Mutations in a minibinder directed at a bacterial GIY-YIG nuclease family protein

The surface covered by the binder on its target, a bacterial GIY-YIG nuclease family protein, was largely helical, with contributions from a strand and nearby loops. It combined aromatic and aliphatic side chains with serines, lysines and acidic residues. All structures and binding effects described here were predicted by a model, not measured in experiments.

Target sequence: MFFVYILKCADGSYYTGQTDNLERRVNEHRHGTYCAYTSQRRPIELVFSEAFESRHAALSAEQQIKGWSRAKKEALIEGDFDRISKLASRKKA

Starting sequence of the 65-residue binder: DKEEAKRQYEYLKREIKKIAESEEAKKLLKILEEEFENMDDPESMLDFLDTMEILFKIVLRRSQQ

Predicted structure:
Amino acid sequence: MFFVYILKCADGSYYTGQTDNLERRVNEHRHGTYCAYTSQRRPIELVFSEAFESRHAALSAEQQIKGWSRAKKEALIEGDFDRISKLASRKKA
Amino acid sequence: DKEEAKRQYEYLKREIKKIAESEEAKKLLKILEEEFENMDDPESMLDFLDTMEILFKIVLRRSQQ
């Protein structure tokens, strides 16, 4: 099973990652190991996770979601697919 | 370009229709059709379709439980 996840950091920023072991990876972030970005912004909170059918699907989704605007990430966290879709259909700028 | 975006749109529409028994998939298909027809900027069209594909993968995964 392959997961894409979003952490909310103490500074309000979001971190997007991919893993095959969600519990272990989140614990690594909480302890400040293996990721300088989140280590410096603890405490962190797991605010979104979703399983994907393959490693390729999870990596592709992670790369795209990582580039999403804050508004789209927040809509994803809330499960508001209508809002994500409308944000994505609007002209950027 | 617009031709590539149209090809991606038709592909995604077909894939979503395969699982359109779920309410989530029906909503996604409706949004895809309504929003795509109002777009004319190729980069925005491709960004929208990439986003819709991610949402489709989530819906597909949930339907396989």
């Amino acid at each position: 099973m392959f997961f894409v996840y979003i952490l909310k950091c103490a500074d309000g920023s979001y971190y997007t990652g991919q893993t095959d072991n969600l519990e272990r990876r989140v614990n690594e972030h909480r302890h400040g190991t293996y990721c300088a970005y989140t280590s410096q912004r603890r405490p962190i909170e797991l605010v979104f996770s979703e399983a994907f059918e393959s490693r390729h699907a999870a990596l592709s989704a992670e790369q795209q979601i990582k580039g999403w605007s804050r508004a789209k990430k927040e809509a994803l966290i809330e499960g508001d697919f209508d809002r994500i879709s409308k944000l994505a259909s609007r002209k950027k700028a | 370009d617009k031709e590539e975006a149209k090809r991606q749109y038709e592909y995604l529409k077909r894939e979503i229709k395969k699982i359109a028994e779920s309410e989530e998939a029906k909503k996604l298909l409706k949004i895809l059709e309504e929003e795509f027809e109002n777009m004319d900027d190729p980069e925005s069209m491709l960004d929208f379709l990439d986003t819709m594909e991610i949402l489709f993968k989530i819906v597909l995964r949930r339907s396989q439980q």

The starting design met this surface mainly through its third helix, assisted by the second helix and the loop between them. Each step placed one mutation in the current lead, meaning the best design up to that point, and was judged against it.

In step 1, Ile58 to Val lowered the computed affinity relative to the starting design. From the third helix, isoleucine had rested against the target's Glu50, Phe52 and Phe81. Valine, one carbon smaller, no longer reached Phe52, and the binder's Arg61 also lost contact with the target's Met1. Less complete packing probably explained the decline, and Ile58 was retained.

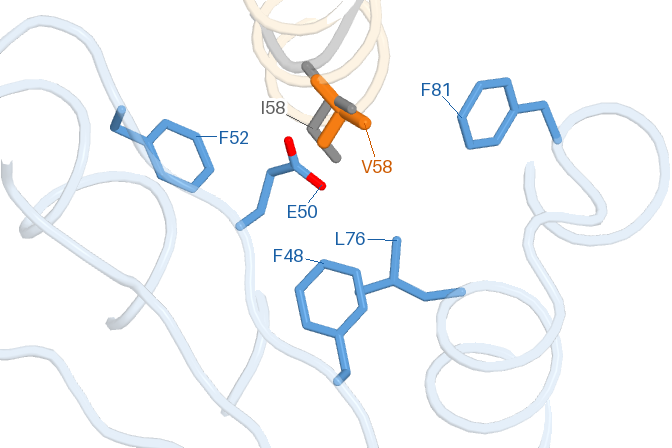
Ile58 to Val beside the target's Glu50, Phe52 and Phe81, with the old side chain in gray, the new one in orange and target residues in blue. These views use one predicted model apiece and draw its polar contacts as dashes; the text goes by what most predictions agree on, which may be fewer bonds.

Lys27 to Gln, in step 2, was predicted to make the binder neither tighter nor looser. This second-helix lysine had no stable partner on the target, and glutamine only grazed the target's Asp82. A contact between the binder's Ile58 and the target's Phe81 disappeared at no evident cost. The mutation was not kept.

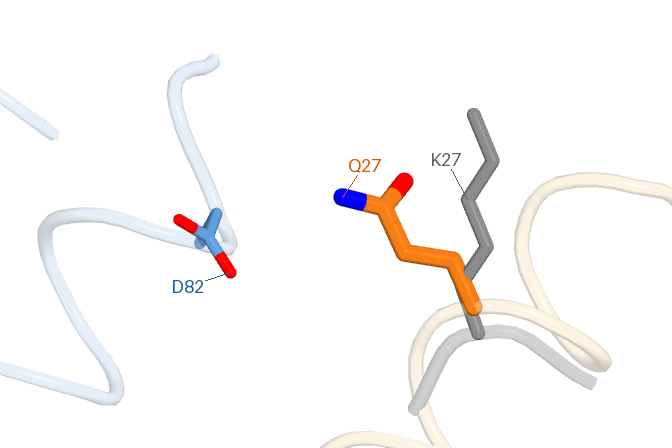
Lys27 to Gln near the target's Asp82.

Step 3, Leu60 to Lys, was a probable improvement in the model and became the current lead. Both side chains only brushed the target's Glu53 from the third helix, and the binder's Asp50 lost contact with the target's Gln64, so the contacts did not explain the gain. A positive charge may simply have suited the neighborhood of a glutamate better than a hydrophobic group did.

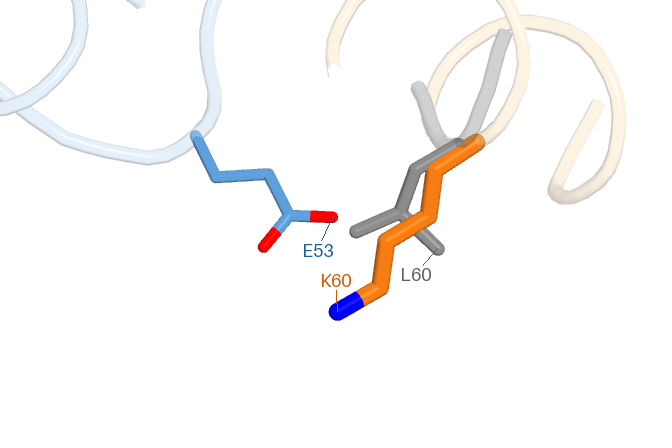
Leu60 to Lys near the target's Glu53.

In step 4, the model suggested that Lys57 to Gly hindered recognition of the target. The lysine had lain against the target's Phe52, whereas glycine made no lasting contact. The binder's Met52 also parted from the target's Ser85, although its Arg61 gained a hydrogen bond to the target backbone at Ala51. Lost packing, perhaps with a less stable third helix, was the likely cause, and the lysine stayed.

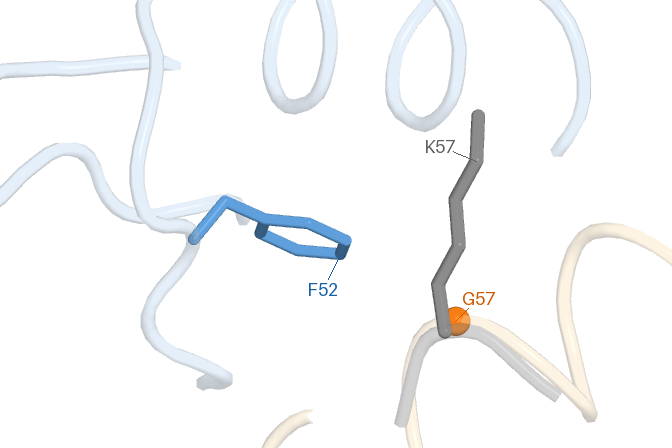
Lys57 to Gly beside the target's Phe52.

With Ile58 to Arg, in step 5, affinity in silico fell far below that of the current lead. Isoleucine had fitted against the target's Glu50, Phe52 and Phe81, but the arginine variant could not be placed reliably, so its contacts were unknown. A long, charged side chain was presumably ill suited to this largely hydrophobic site. The variant was discarded.

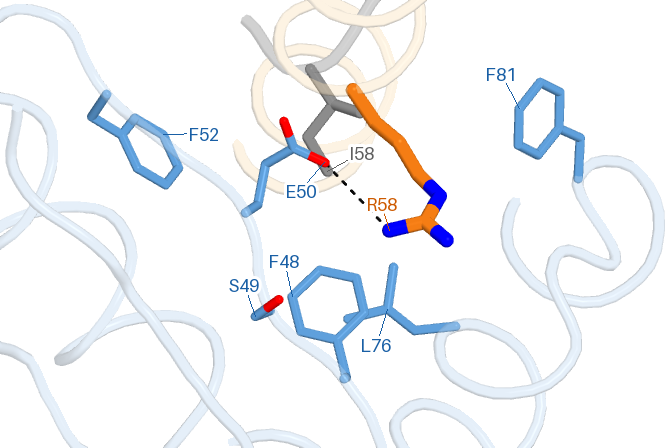
Ile58 to Arg with the target's Glu50, Phe52, Leu76 and Phe81.

Met39 to Trp, in step 6, was expected to give a looser binder and was dropped. Methionine had reached from the loop between the second and third helices to the target's Ser89. Tryptophan found no consistent partner, and the binder's Met52 lost contact with the target's Ser85. The rigid ring may have been unable to settle where the flexible chain did.

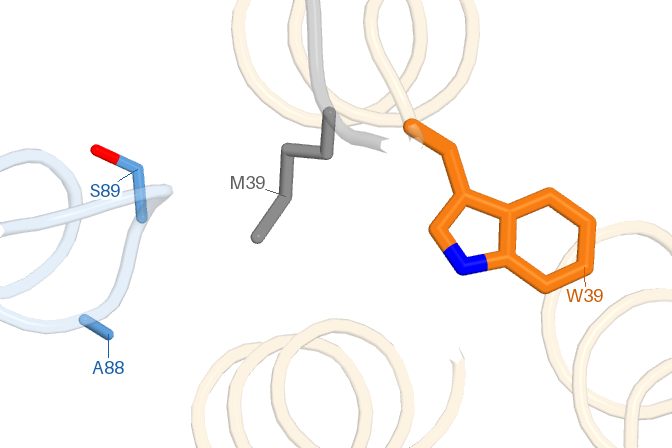
Met39 to Trp near the target's Ala88 and Ser89.

Step 7, Ile54 to Val, came out as a predicted improvement and was carried forward. Like isoleucine, valine nestled from the third helix among the target's Ala61, Gln64, Ile65 and Trp68, and the binder's Asp50 regained its contact with Gln64 of the target. The smaller side chain may have let the helix seat more comfortably without giving up any partner.

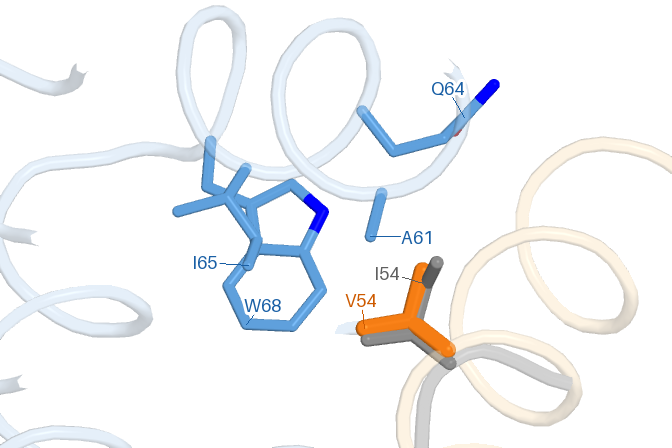
Ile54 to Val among the target's Ala61, Gln64, Ile65 and Trp68.

For step 8, modelling indicated that Ile58 to Leu severely hindered recognition. Leucine touched the same target residues as isoleucine, Glu50, Phe52 and Phe81, so these contacts alone did not account for the loss. Elsewhere, the binder's Arg61 gained a hydrogen bond to the target's Ala51 backbone, while its Val54 separated from the target's Ala61. Moving the side-chain branch point may have shifted the helix. Isoleucine was again retained.

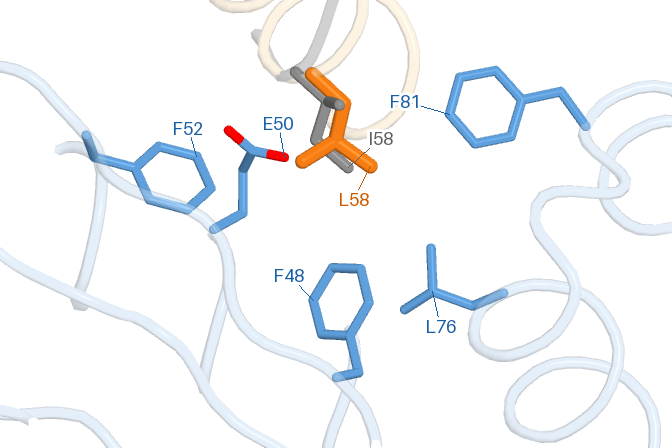
Ile58 to Leu beside the target's Glu50, Phe52 and Phe81.

In step 9, Ser22 to Ala left the computed affinity on par with the current lead. Neither residue engaged the target from this loop position. The binder's Arg61 picked up contacts with the target's Phe52 and Glu53, but these brought no discernible benefit, and the serine remained.

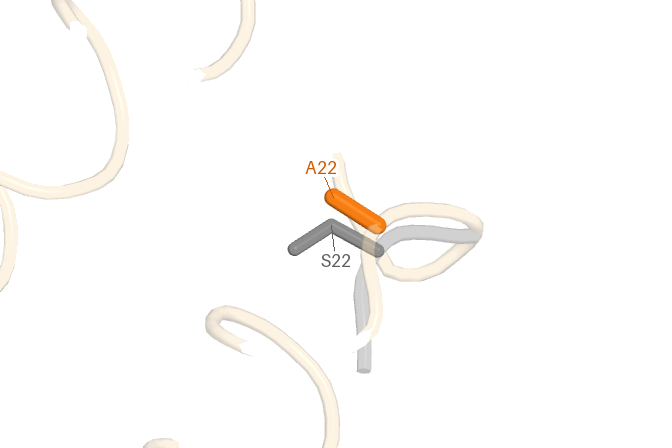
Ser22 to Ala, with no target residue close enough to be drawn.

Arg61 to Val, in step 10, was predicted to make a tighter binder and was adopted. In the preceding lead, this third-helix arginine had only skimmed the target's Met1, Ala51 and Glu53, whereas valine packed against Ala51, Phe52 and Glu53. The binder's Lys60 now formed a salt bridge with the target's Glu53, and its Thr51 leaned on the target's Lys72, although its Ile58 lost contact with the target's Phe81. A compact, uncharged residue plausibly fitted better here and left the glutamate free for the neighboring lysine.

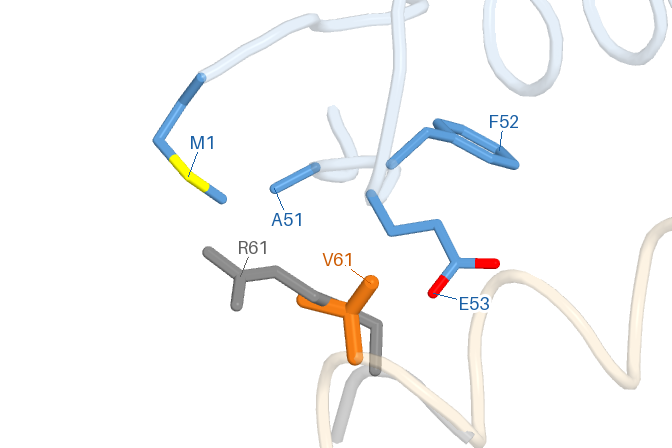
Arg61 to Val beside the target's Met1, Ala51, Phe52 and Glu53.

Step 11, Glu35 to Asp, was computed to be a probable improvement and joined the current lead. From the second helix, glutamate had hydrogen-bonded to the target's Ser89. The shorter aspartate instead bonded to the target's Ser85 and lay against Lys86 in a salt bridge, which apparently outweighed its closeness to the target's negatively charged Asp82. The binder's Ile31 and Met52 also gained contacts with the target's Phe81 and Ser85, respectively.

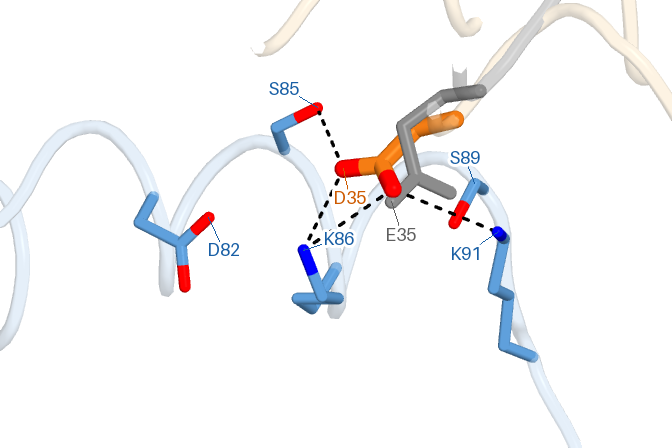
Glu35 to Asp with the target's Asp82, Ser85, Lys86 and Ser89.

In step 12, the model suggested that Val59 to Ile greatly impaired recognition, and it was rejected. Both residues met the target's Phe81 from the third helix. The other changes looked harmless: the binder's Thr51 packed against the target's Lys72, and its Asp35 no longer sat near the target's Asp82. The contacts thus offered no clear explanation, though the added carbon may have crowded a close fit.

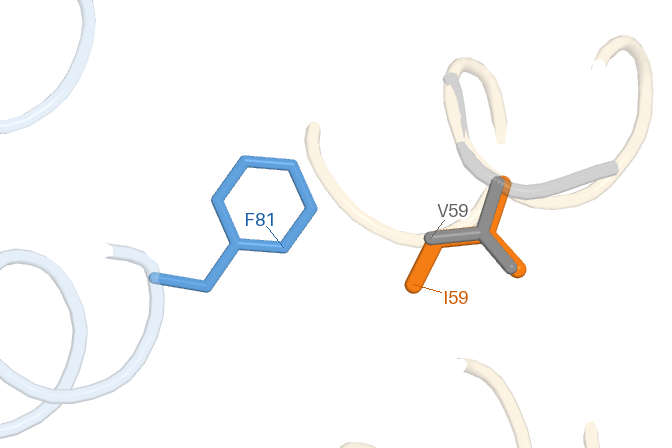
Val59 to Ile beside the target's Phe81.

With Arg62 to Phe, in step 13, predicted affinity declined sharply. The third-helix arginine had formed a salt bridge with the target's Glu50, which phenylalanine could touch but not pair with. Among other shifts, the binder's Asp35 lost its salt bridge to the target's Lys86. The loss of these charge pairs probably drove the result, and Arg62 was kept.

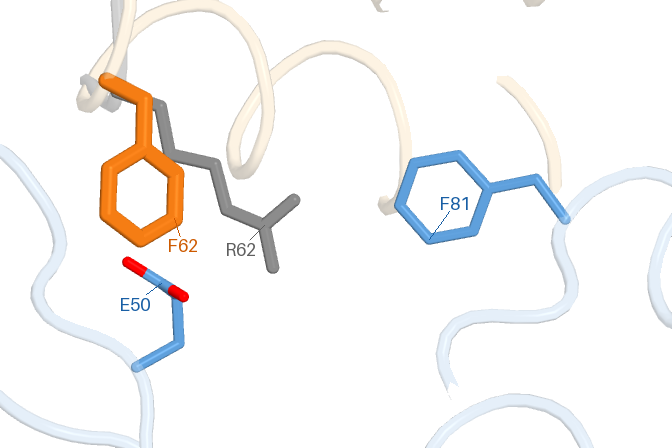
Arg62 to Phe near the target's Glu50 and Phe81.

Met52 to Leu, in step 14, gave a looser binder in the model and was set aside. Either side chain reached the target's Ser85 from the third helix. With leucine, however, the binder's Asp35 lost its hydrogen bond to that serine and its Ile31 left the target's Phe81, while its Lys27 gained a salt bridge to the target's Asp82. The branched residue may have altered how the neighboring second helix sat on the target.

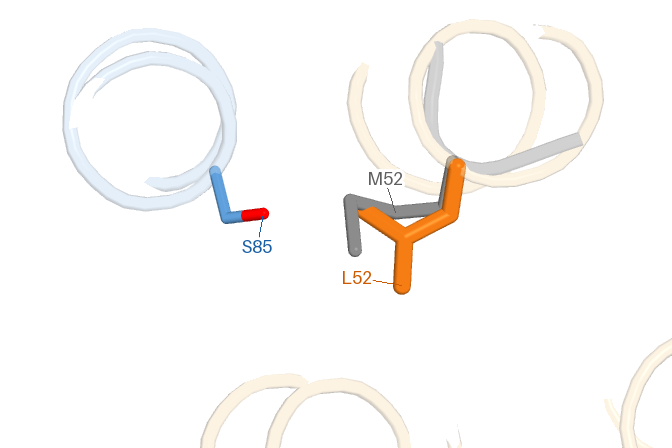
Met52 to Leu beside the target's Ser85.

Step 15, Lys57 to Ile, was a predicted impairment and was not carried forward. Isoleucine preserved the contact with the target's Phe52, but the binder's Ile58 lost that ring, and its Lys60 lost both packing and a salt bridge with the target's Glu53. Together with the glycine result, this suggested that the position favored a long, flexible side chain that could cover the ring without disturbing its neighbors.

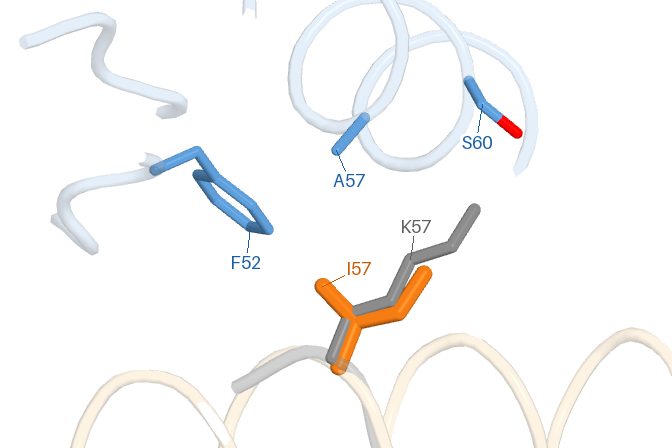
Lys57 to Ile with the target's Phe52, Ala57 and Ser60.

For step 16, modelling indicated that Glu34 to Pro did not appreciably affect recognition. Neither residue held a contact with the target from this second-helix position. The binder's Asp35 and Met52 gained packing against the target's Ser89 and Ile84, respectively, while its Val59 left the target's Phe81. Proline usually disrupts helices, but no net penalty appeared here. The glutamate was retained.

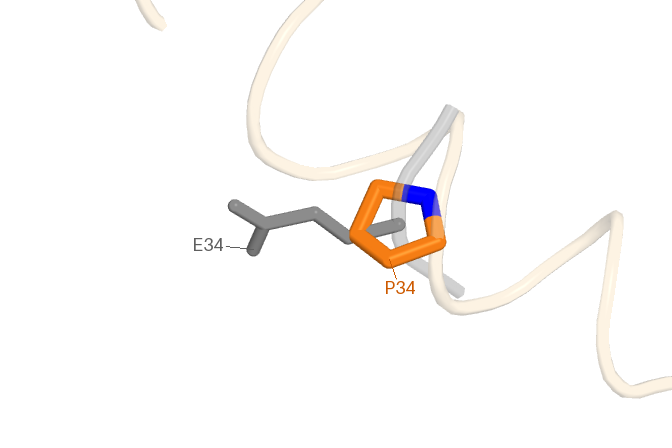
Glu34 to Pro, with no target residue near enough to be shown.

In step 17, Phe48 to Arg in the binder reduced affinity in silico by a wide margin. The phenylalanine had spread from the third helix across the target's Ser85, Ala88 and Ser89, whereas arginine made only glancing contact with Ser85 and Lys86. The binder's Met39 and Met52 also lost their target contacts. Arginine probably lacked the broad nonpolar face needed here and may have been repelled by the nearby lysine. It was not adopted.

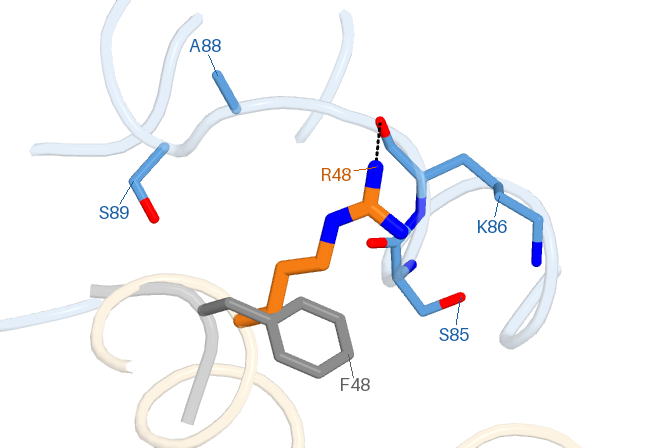
The binder's Phe48 to Arg mutation beside the target's Ser85, Lys86, Ala88 and Ser89.

The best design overall was the lead established in step 11, carrying Glu35 to Asp, Ile54 to Val, Leu60 to Lys and Arg61 to Val. It was predicted to bind far better than the starting design, and its interface was modelled with confidence.

Final sequence: DKEEAKRQYEYLKREIKKIAESEEAKKLLKILEEDFENMDDPESMLDFLDTMEVLFKIVKVRSQQ

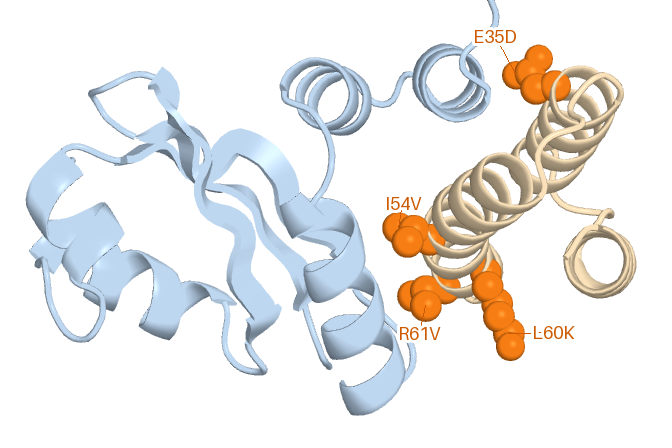
The whole final complex, with the target in pale blue, the binder in pale orange and the side chains that differ from the start as orange spheres.

Taken together, the predictions favored a closely fitted, mostly hydrophobic face on the binder's third helix. Its Phe48 supplied a ring over the target's Ser85, Ala88 and Ser89, a small valine at 54 suited the site beside the target's Trp68, and a valine at 61 covered the target's Ala51 to Glu53. Isoleucine at 58, against the target's Glu50 and Phe52, outperformed every replacement tried, and valine was preferred to isoleucine at 59, against the target's Phe81. The binder's Ile31, Thr51 and Leu55 also lay in the interface but were never varied.

Around this face, the model favored complementary charges, pairing the binder's Asp35, Lys60 and Arg62 with the target's Lys86, Glu53 and Glu50, respectively. It also preferred flexible, unbranched side chains at the binder's Met39, Met52 and Lys57, while mutations at the peripheral positions 22, 27 and 34 offered nothing. The predictions argued against arginine at binder positions 48 and 58, against aromatic replacements at 39 and 62, and against assuming that a conservative swap is safe, since a shifted branch at 58 or one added carbon at 59 was enough to cause a large predicted loss.